The starting design is an antibody Fv modelled against a DUF4176 domain-containing protein from Lactobacillales.

Target: MVESKQLLPLGSIVLLEEGLQKLIIVGRGAIYRDQVTQEEVFADYMGAIYPIGVNPETTIFFQNENIDRVIFRGFSDEEEERFMEVYGKWEQELTISKKRPE

Starting design: VH: QVQLQQSGPGLVKPSQTLSLTCGISGDSASVTGQVWNWLRQSPSRGLEWLGRTYYNGVWKNDYAVSMKSRITINPDTSRNQFSLQLNSVTPEDTAVYYCARQKVGSIYGGRSYFDVWGRGTLVTVSS VL: QSVLTQPPSASGTPGQRVTISCSGSSSIIGRTKFNWYQQVPGKPPKLLIYYNNKRPSGVSDRFSGSKSGTSASLAISGLQSEDEADYYCEAYYRSVHSYVFGGGTKLTVL

Backbone model:
Amino acid sequence: MVESKQLLPLGSIVLLEEGLQKLIIVGRGAIYRDQVTQEEVFADYMGAIYPIGVNPETTIFFQNENIDRVIFRGFSDEEEERFMEVYGKWEQELTISKKRPE
Amino acid sequence: QVQLQQSGPGLVKPSQTLSLTCGISGDSASVTGQVWNWLRQSPSRGLEWLGRTYYNGVWKNDYAVSMKSRITINPDTSRNQFSLQLNSVTPEDTAVYYCARQKVGSIYGGRSYFDVWGRGTLVTVSS
Amino acid sequence: QSVLTQPPSASGTPGQRVTISCSGSSSIIGRTKFNWYQQVPGKPPKLLIYYNNKRPSGVSDRFSGSKSGTSASLAISGLQSEDEADYYCEAYYRSVHSYVFGGGTKLTVL
Repeated sequence: MVESKQLLPLGSIVLLEEGLQKLIIVGRGAIYRDQVTQEEVFADYMGAIYPIGVNPETTIFFQNENIDRVIFRGFSDEEEERFMEVYGKWEQELTISKKRPE
Repeated sequence: QVQLQQSGPGLVKPSQTLSLTCGISGDSASVTGQVWNWLRQSPSRGLEWLGRTYYNGVWKNDYAVSMKSRITINPDTSRNQFSLQLNSVTPEDTAVYYCARQKVGSIYGGRSYFDVWGRGTLVTVSS
Repeated sequence: QSVLTQPPSASGTPGQRVTISCSGSSSIIGRTKFNWYQQVPGKPPKLLIYYNNKRPSGVSDRFSGSKSGTSASLAISGLQSEDEADYYCEAYYRSVHSYVFGGGTKLTVL
């Protein structure tokens, strides 16, 4: 499993490349419709503005590759490890294109 | 149109503090509303980014790693300006110093560029 | 040495097309966006191209930019005497969390 993808735990706080605004990770593995291309796309993360939290109007979707800096790594235990195994299998079976990093 | 007016002394002795100020005017531009940077240019090292200040709910600074121990950038909202202080200067700090606005496509991340520059201030570090 | 490498000089005659290269080091990430600045002697840099290939308002369409992998290129068509200046590329480097400029290219119009 050397090549399995590793996602940050929920509650991690990050800056995206050239980002000025800290984001907190509140979701992982989102499938949504890109309003520009009208295609269904997959995002590694759903983020909210730190410290405000979830706001339906300001949800930010991004990929692992967009992360520039991890300010805080969230809580992780054996439940996270088991979840990541299930998530990895689920992701490998997806046929939906990942949205390209901006 | 946004304009940047630089001021400060052009001669500083070694081991002292270099201090410069950049005033912001035009188009109702505000030090609080955008991202403000200091850069410098010398014949031997070319253009170098030094750091920036901006407001995103609190005041934030980002500094180049090489400058981090000596640099301070401060906003002044009452005068609509921002300053550079560089401590413990040596002749290697001799350069033309620029203030500049950084335009950011998204505060969450992505793309940026320096779209408005001050005229530059030559600072010579010499005894 | 800059991590963004430009030729120190370039030249052309009026009306020609000239290109200026900007090569990133092996550590640059392929999705990096490049900006270009023109500097006339005695003046501050002026934004010429941003996000690889976009022109700000007021910049002639004789200037164009492109990117391939970790490298960028500035092209100037219909070369004019006022294009004689120094040209700098710039990019954000995640590895050092900093904005890095190339060494500059002095363009001479013959």

Numbering runs sequentially along each chain, and residues without a VH or VL label belong to the target. CDR-H3 lies along the target loop from Glu17 to Gln21, CDR-H2 meets Leu20, and VL faces an acidic patch formed by Glu17, Glu18, Glu65 and Asp68. All structures and effects on binding here come from computational modelling and scoring, with nothing measured.

## VH 107

Q: What happens on changing VH Ile107 to Val?

A: The candidate scores far below the starting design and has no reliable pose. The isoleucine rests against Leu20 and forms backbone hydrogen bonds with Leu20 and Gln21. Valine has the same backbone but one carbon fewer, so side-chain packing may help hold that pairing in place.

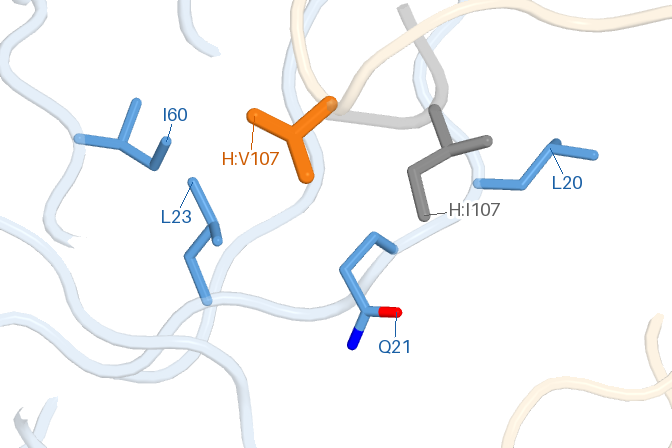
VH Ile107 to Val near Leu20, Gln21, Leu23 and Ile60, with the old side chain gray, the new one orange and target residues blue. Throughout, dashed lines are the polar contacts of just the one model drawn; a bond that most other predictions lack is treated as absent in the text.

## VH 54

Q: How does VH Tyr54 to Met fare?

A: It falls far below the parent sequence, the best design so far, and its placement is uncertain. The tyrosine packs against Leu20. Methionine is hydrophobic too, but its flexible chain probably cannot replace a broad, flat ring.

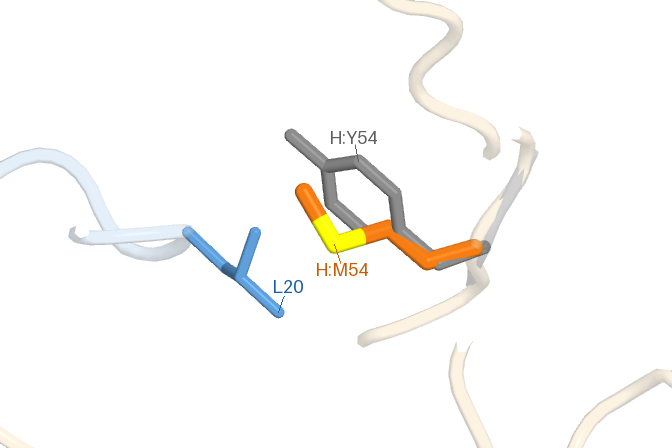
VH Tyr54 to Met beside Leu20, with the candidate laid onto the parent's pose.

## VH 111, VL 94 and VL 99

Q: What comes of combining VH Arg111 to Gly, VL Arg94 to Lys and VL Tyr99 to Trp?

A: This candidate scores above the parent sequence and replaces it. VL Lys94 keeps the arginine's packing on Asp68 and hydrogen bond to the Ile67 backbone, while adding a salt bridge to Glu17 and a hydrogen bond to the Glu65 backbone. VL Trp99 hydrogen-bonds to Glu18, which the tyrosine only grazed. VH 111 has little contact before or after. Better pairing with the acidic patch is a plausible cause, though no mutation can be credited alone.

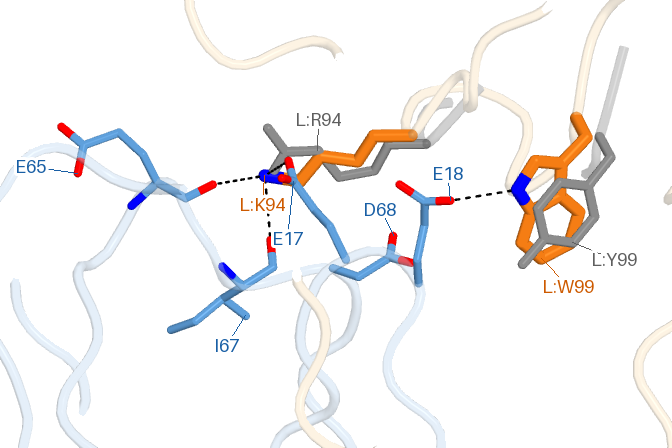
VL Arg94 to Lys and VL Tyr99 to Trp with Glu17, Glu18, Glu65, Ile67 and Asp68.

## VH 54

Q: And VH Tyr54 to Leu?

A: The score lands far below the parent's, without a dependable pose. Like methionine, leucine offers Leu20 a nonpolar partner with no ring, suggesting that hydrophobicity alone is insufficient here.

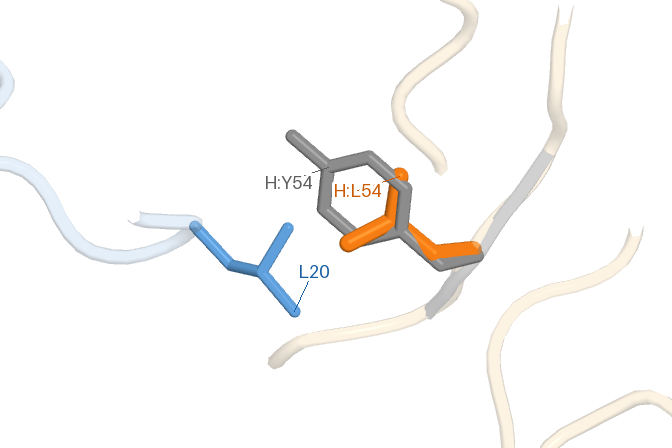
VH Tyr54 to Leu beside Leu20, overlaid on the parent's pose.

## VL 31, 92 and 94

Q: What follows from VL Arg31 to Gln, VL Tyr92 to Ser and VL Lys94 to Ile together?

A: The candidate scores far below the parent sequence and cannot be placed with confidence. In the parent, both basic residues form salt bridges with Glu17, while the tyrosine packs against Glu18 and Asp68 and hydrogen-bonds to the latter. Losing both charges and the ring likely leaves the acidic patch poorly matched, but their shares are unknown.

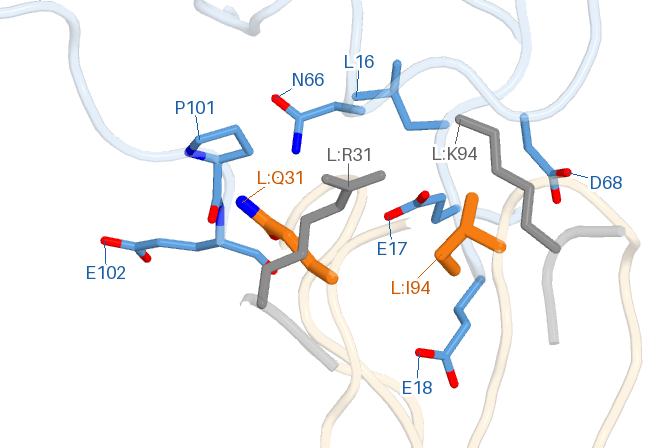
VL Lys94 to Ile and VL Arg31 to Gln near Glu17, Glu18, Asp68 and Pro101, overlaid on the parent's pose.

## VH 111

Q: What does VH Gly111 to His do?

A: It scores far below the parent, with no convincing pose. The glycine only brushes Glu18, so contacts do not explain this. Since the starting design accommodates arginine here, size alone is an unlikely cause; histidine may disturb the loop's shape.

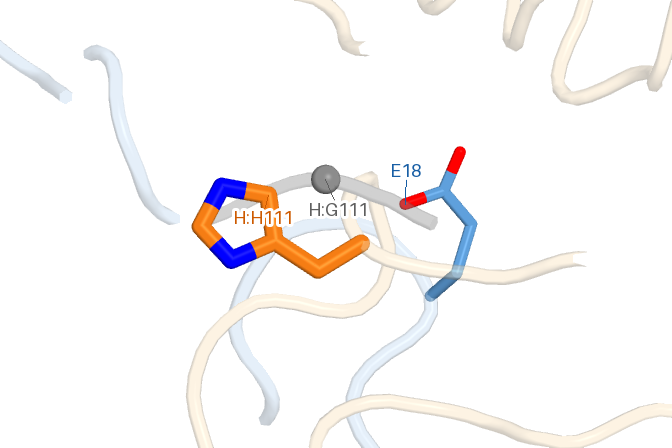
VH Gly111 to His near Glu18.

## VH 108 and VL 99

Q: How does VH Tyr108 to Val work with VL Trp99 to His?

A: The pair scores far below the parent sequence, and the Fv docks differently. VH Tyr108 lies across Gln21, Leu23, Ile49 and Ile60, whereas the valine meets target Lys99. VL His99 still hydrogen-bonds to Glu18. Loss of the large ring from a mostly hydrophobic surface is the likelier cause, although it is not isolated.

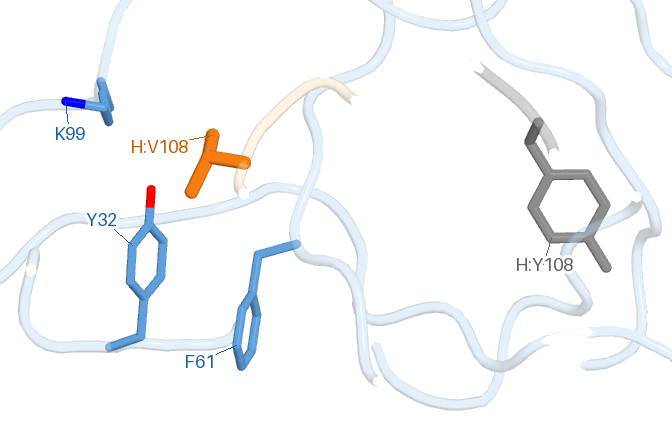
VH Tyr108 to Val near target Tyr32, Phe61 and Lys99, with the parent laid onto the new pose.

## VH 112 and VL 94

Q: What about VH Ser112 to Thr with VL Lys94 to Arg?

A: Together they score far below the parent and yield no trustworthy pose. The serine hydrogen-bonds to Glu18 through both backbone and side chain, and threonine's extra methyl could crowd that arrangement. Arginine may also forfeit the lysine's bridge to Glu17, though it fits in the starting design. Either mutation could contribute.

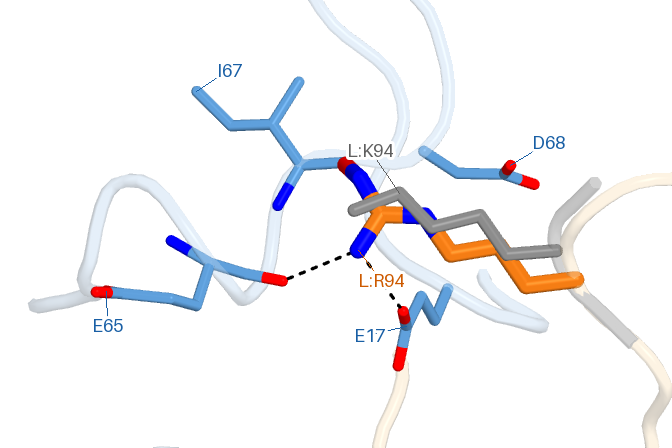
VL Lys94 to Arg with Glu17, Glu65, Ile67 and Asp68.

## VH 56

Q: What is the effect of VH Asn56 to Ser?

A: The candidate scores about level with the parent sequence, which is retained. Asparagine hydrogen-bonds to the Leu20 backbone, while the shorter serine only skims Leu20 and Gln21. That bond seems to matter little in this setting.

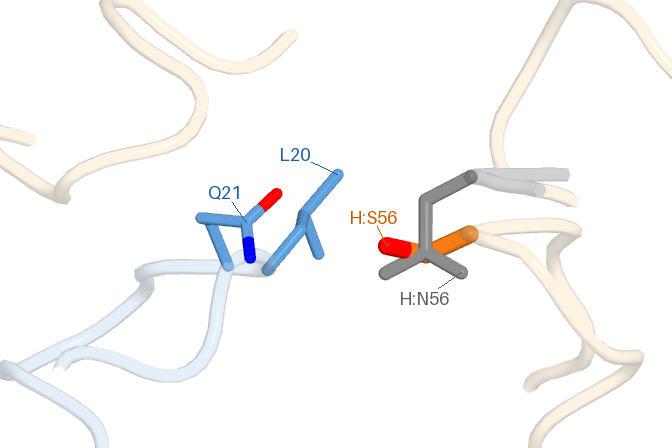
VH Asn56 to Ser near Leu20 and Gln21.

## VH 60 and VL 30

Q: Where do VH Lys60 to Asn and VL Gly30 to Asp leave the design?

A: They score above the parent, and both are carried forward. VH Lys60 sits near target Lys22, so neutral asparagine may relieve repulsion. Neither new residue makes a lasting target contact, but VH Val35 now packs against Leu20. The mutations' separate effects are unresolved.

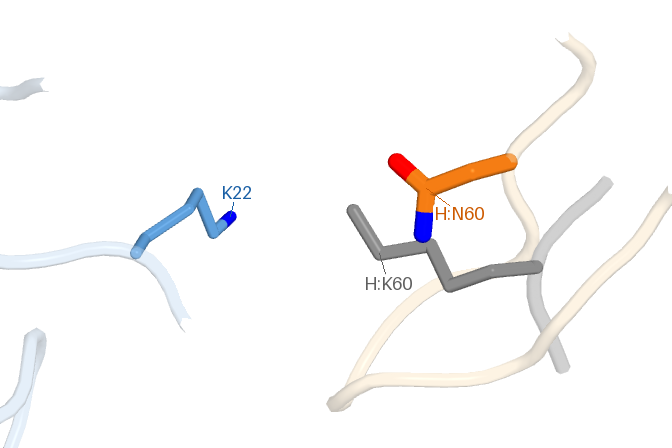
VH Lys60 to Asn near Lys22.

## VH 54

Q: How does VH Tyr54 to Met fare in this parent?

A: Again it scores far below, with an uncertain pose. The mutations adopted since its earlier test do not compensate, supporting the inference that Leu20 favors an aromatic partner here.

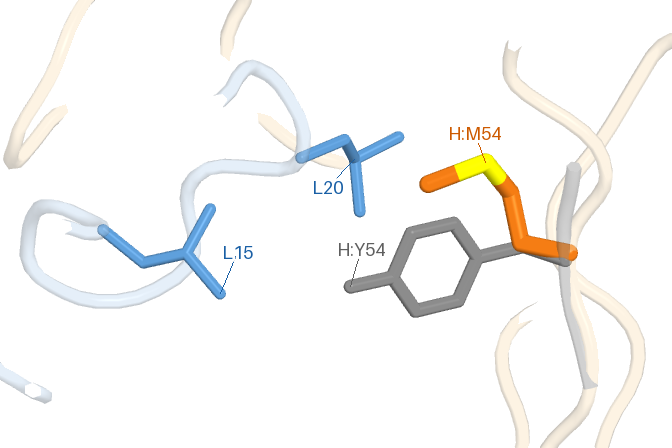
VH Tyr54 to Met near Leu15 and Leu20, overlaid on the parent's pose.

## VH 110

Q: What results from VH Gly110 to Ser?

A: The score drops far below that of the parent sequence. Glycine makes a backbone-to-backbone hydrogen bond with Glu17, a residue the serine hardly reaches. Having no side chain probably allows the close approach or backbone angles this bond needs.

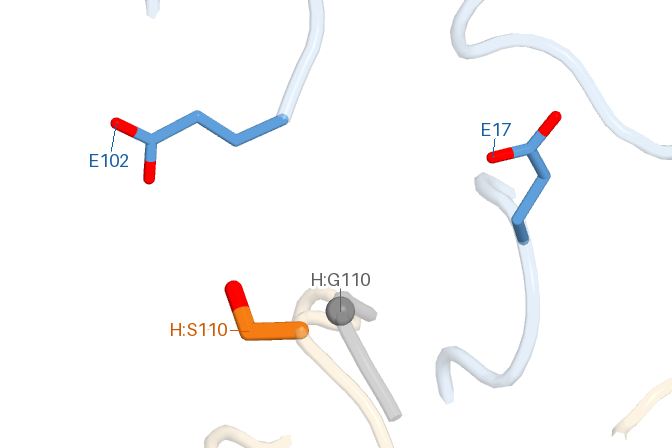
VH Gly110 to Ser near Glu17 and Glu102.

## VH 52 and VL 31

Q: How do VH Arg52 to Tyr and VL Arg31 to Leu perform together?

A: They score far below the parent, and no pose is well supported. VH Arg52 only grazes Gly19 and Leu20. VL Arg31 bridges to Glu17, hydrogen-bonds to the Glu65 backbone and packs against Glu65, Pro101 and Glu102. Leucine cannot supply those polar bonds, making it the stronger suspect, but the tyrosine may also interfere.

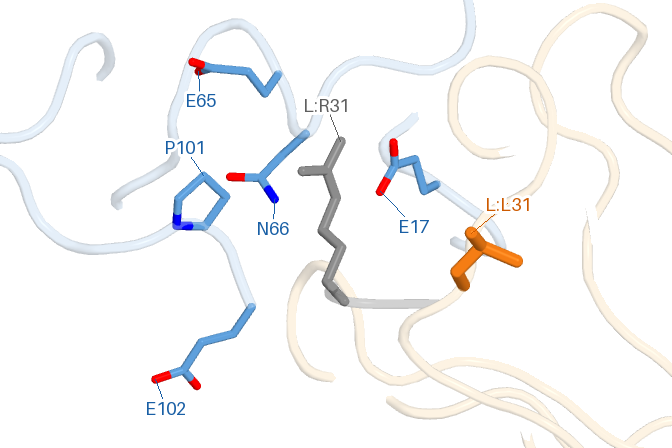
VL Arg31 to Leu near Glu17, Glu65, Pro101 and Glu102, overlaid on the parent's pose.

## VH 56 and VL 94

Q: What if VH Asn56 to Phe accompanies VL Lys94 to Ile?

A: This candidate scores far below the parent sequence and lacks a credible pose. Phenylalanine adds bulk and cannot hydrogen-bond to the Leu20 backbone. Isoleucine cannot reproduce the lysine's bonds to Glu17 and the Glu65 and Ile67 backbones. Both put nonpolar groups at polar sites, so either could be responsible.

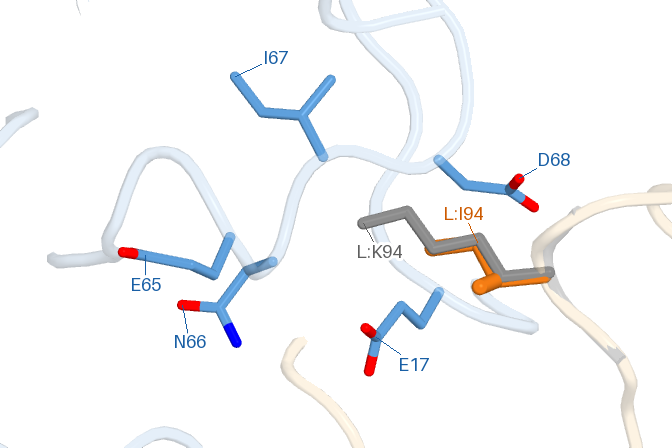
VL Lys94 to Ile with Glu17, Glu65, Ile67 and Asp68.

## VH 56

Q: What does VH Asn56 to Ser do in the current parent?

A: Here it scores above the parent and is adopted. This time serine preserves the hydrogen bond to the Leu20 backbone. The intervening mutations, perhaps nearby VH Asn60, may let the shorter side chain reach, though a retained bond does not itself explain the gain.

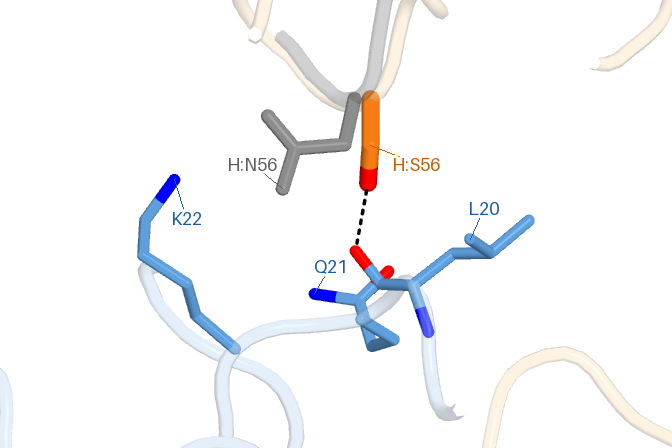
VH Asn56 to Ser near Leu20, Gln21 and Lys22.

## VH 105

Q: How does VH Gly105 to Lys compare?

A: It scores above the parent sequence and is kept. Neither residue contacts the target steadily, so contacts offer no explanation. Lysine might restrain CDR-H3 or add long-range attraction to the acidic surface.

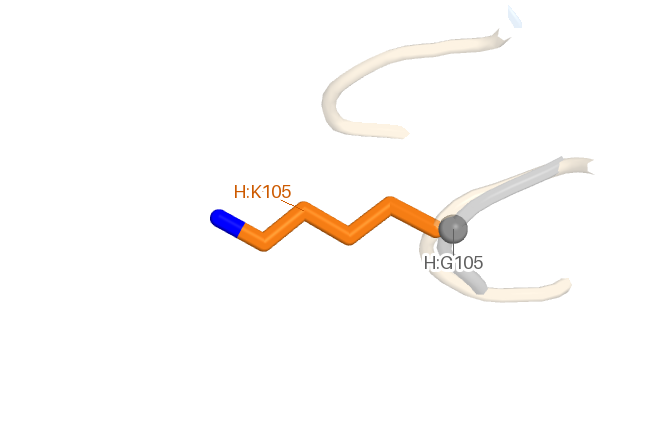
VH Gly105 to Lys, with no target residue close enough to be drawn.

## The resulting design

That candidate is the best overall, scoring far above the start with a confidently predicted interface.

Final design: VH: QVQLQQSGPGLVKPSQTLSLTCGISGDSASVTGQVWNWLRQSPSRGLEWLGRTYYSGVWNNDYAVSMKSRITINPDTSRNQFSLQLNSVTPEDTAVYYCARQKVKSIYGGGSYFDVWGRGTLVTVSS VL: QSVLTQPPSASGTPGQRVTISCSGSSSIIDRTKFNWYQQVPGKPPKLLIYYNNKRPSGVSDRFSGSKSGTSASLAISGLQSEDEADYYCEAYYKSVHSWVFGGGTKLTVL

It carries VH Ser56, Asn60, Lys105 and Gly111, and VL Asp30, Lys94 and Trp99. In this model VL Asp30 forms a salt bridge with Arg100, and VH Val104 joins the packing around Leu20.

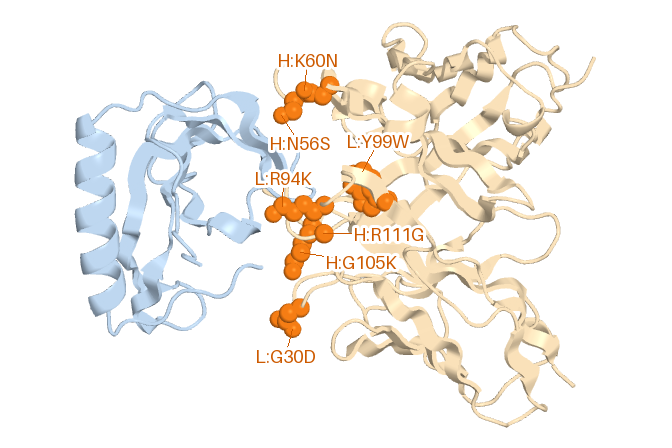
The final complex, with the target pale blue, the binder pale orange and side chains that differ from the start as orange spheres.

## What the target favors

The predictions favor enclosing Leu20 with an aromatic ring at VH 54, supported by VH Val35 and Val104, and a small hydrogen-bond donor at VH 56. In CDR-H3 they favor VH Ile107 and Gly110 for backbone pairing with the target loop, VH Tyr108 over Leu23, Ile49 and Ile60, and VH Ser112 at Glu18.

The acidic patch is best matched in these models by positive side chains at Glu17, namely VL Arg31 and Lys94, with VL Tyr92 and His97 hydrogen-bonding to Asp68 and VL Trp99 to Glu18. Evidence for these VL positions, and for VH 108 and 112, comes only from contacts and combined mutations.

For predicted binding, avoid aliphatic replacements at VH 54, shortening VH 107, a side chain at VH 110 and histidine at VH 111. More tentatively, avoid uncharged residues at VL 31 and 94 and a positive charge facing target Lys22.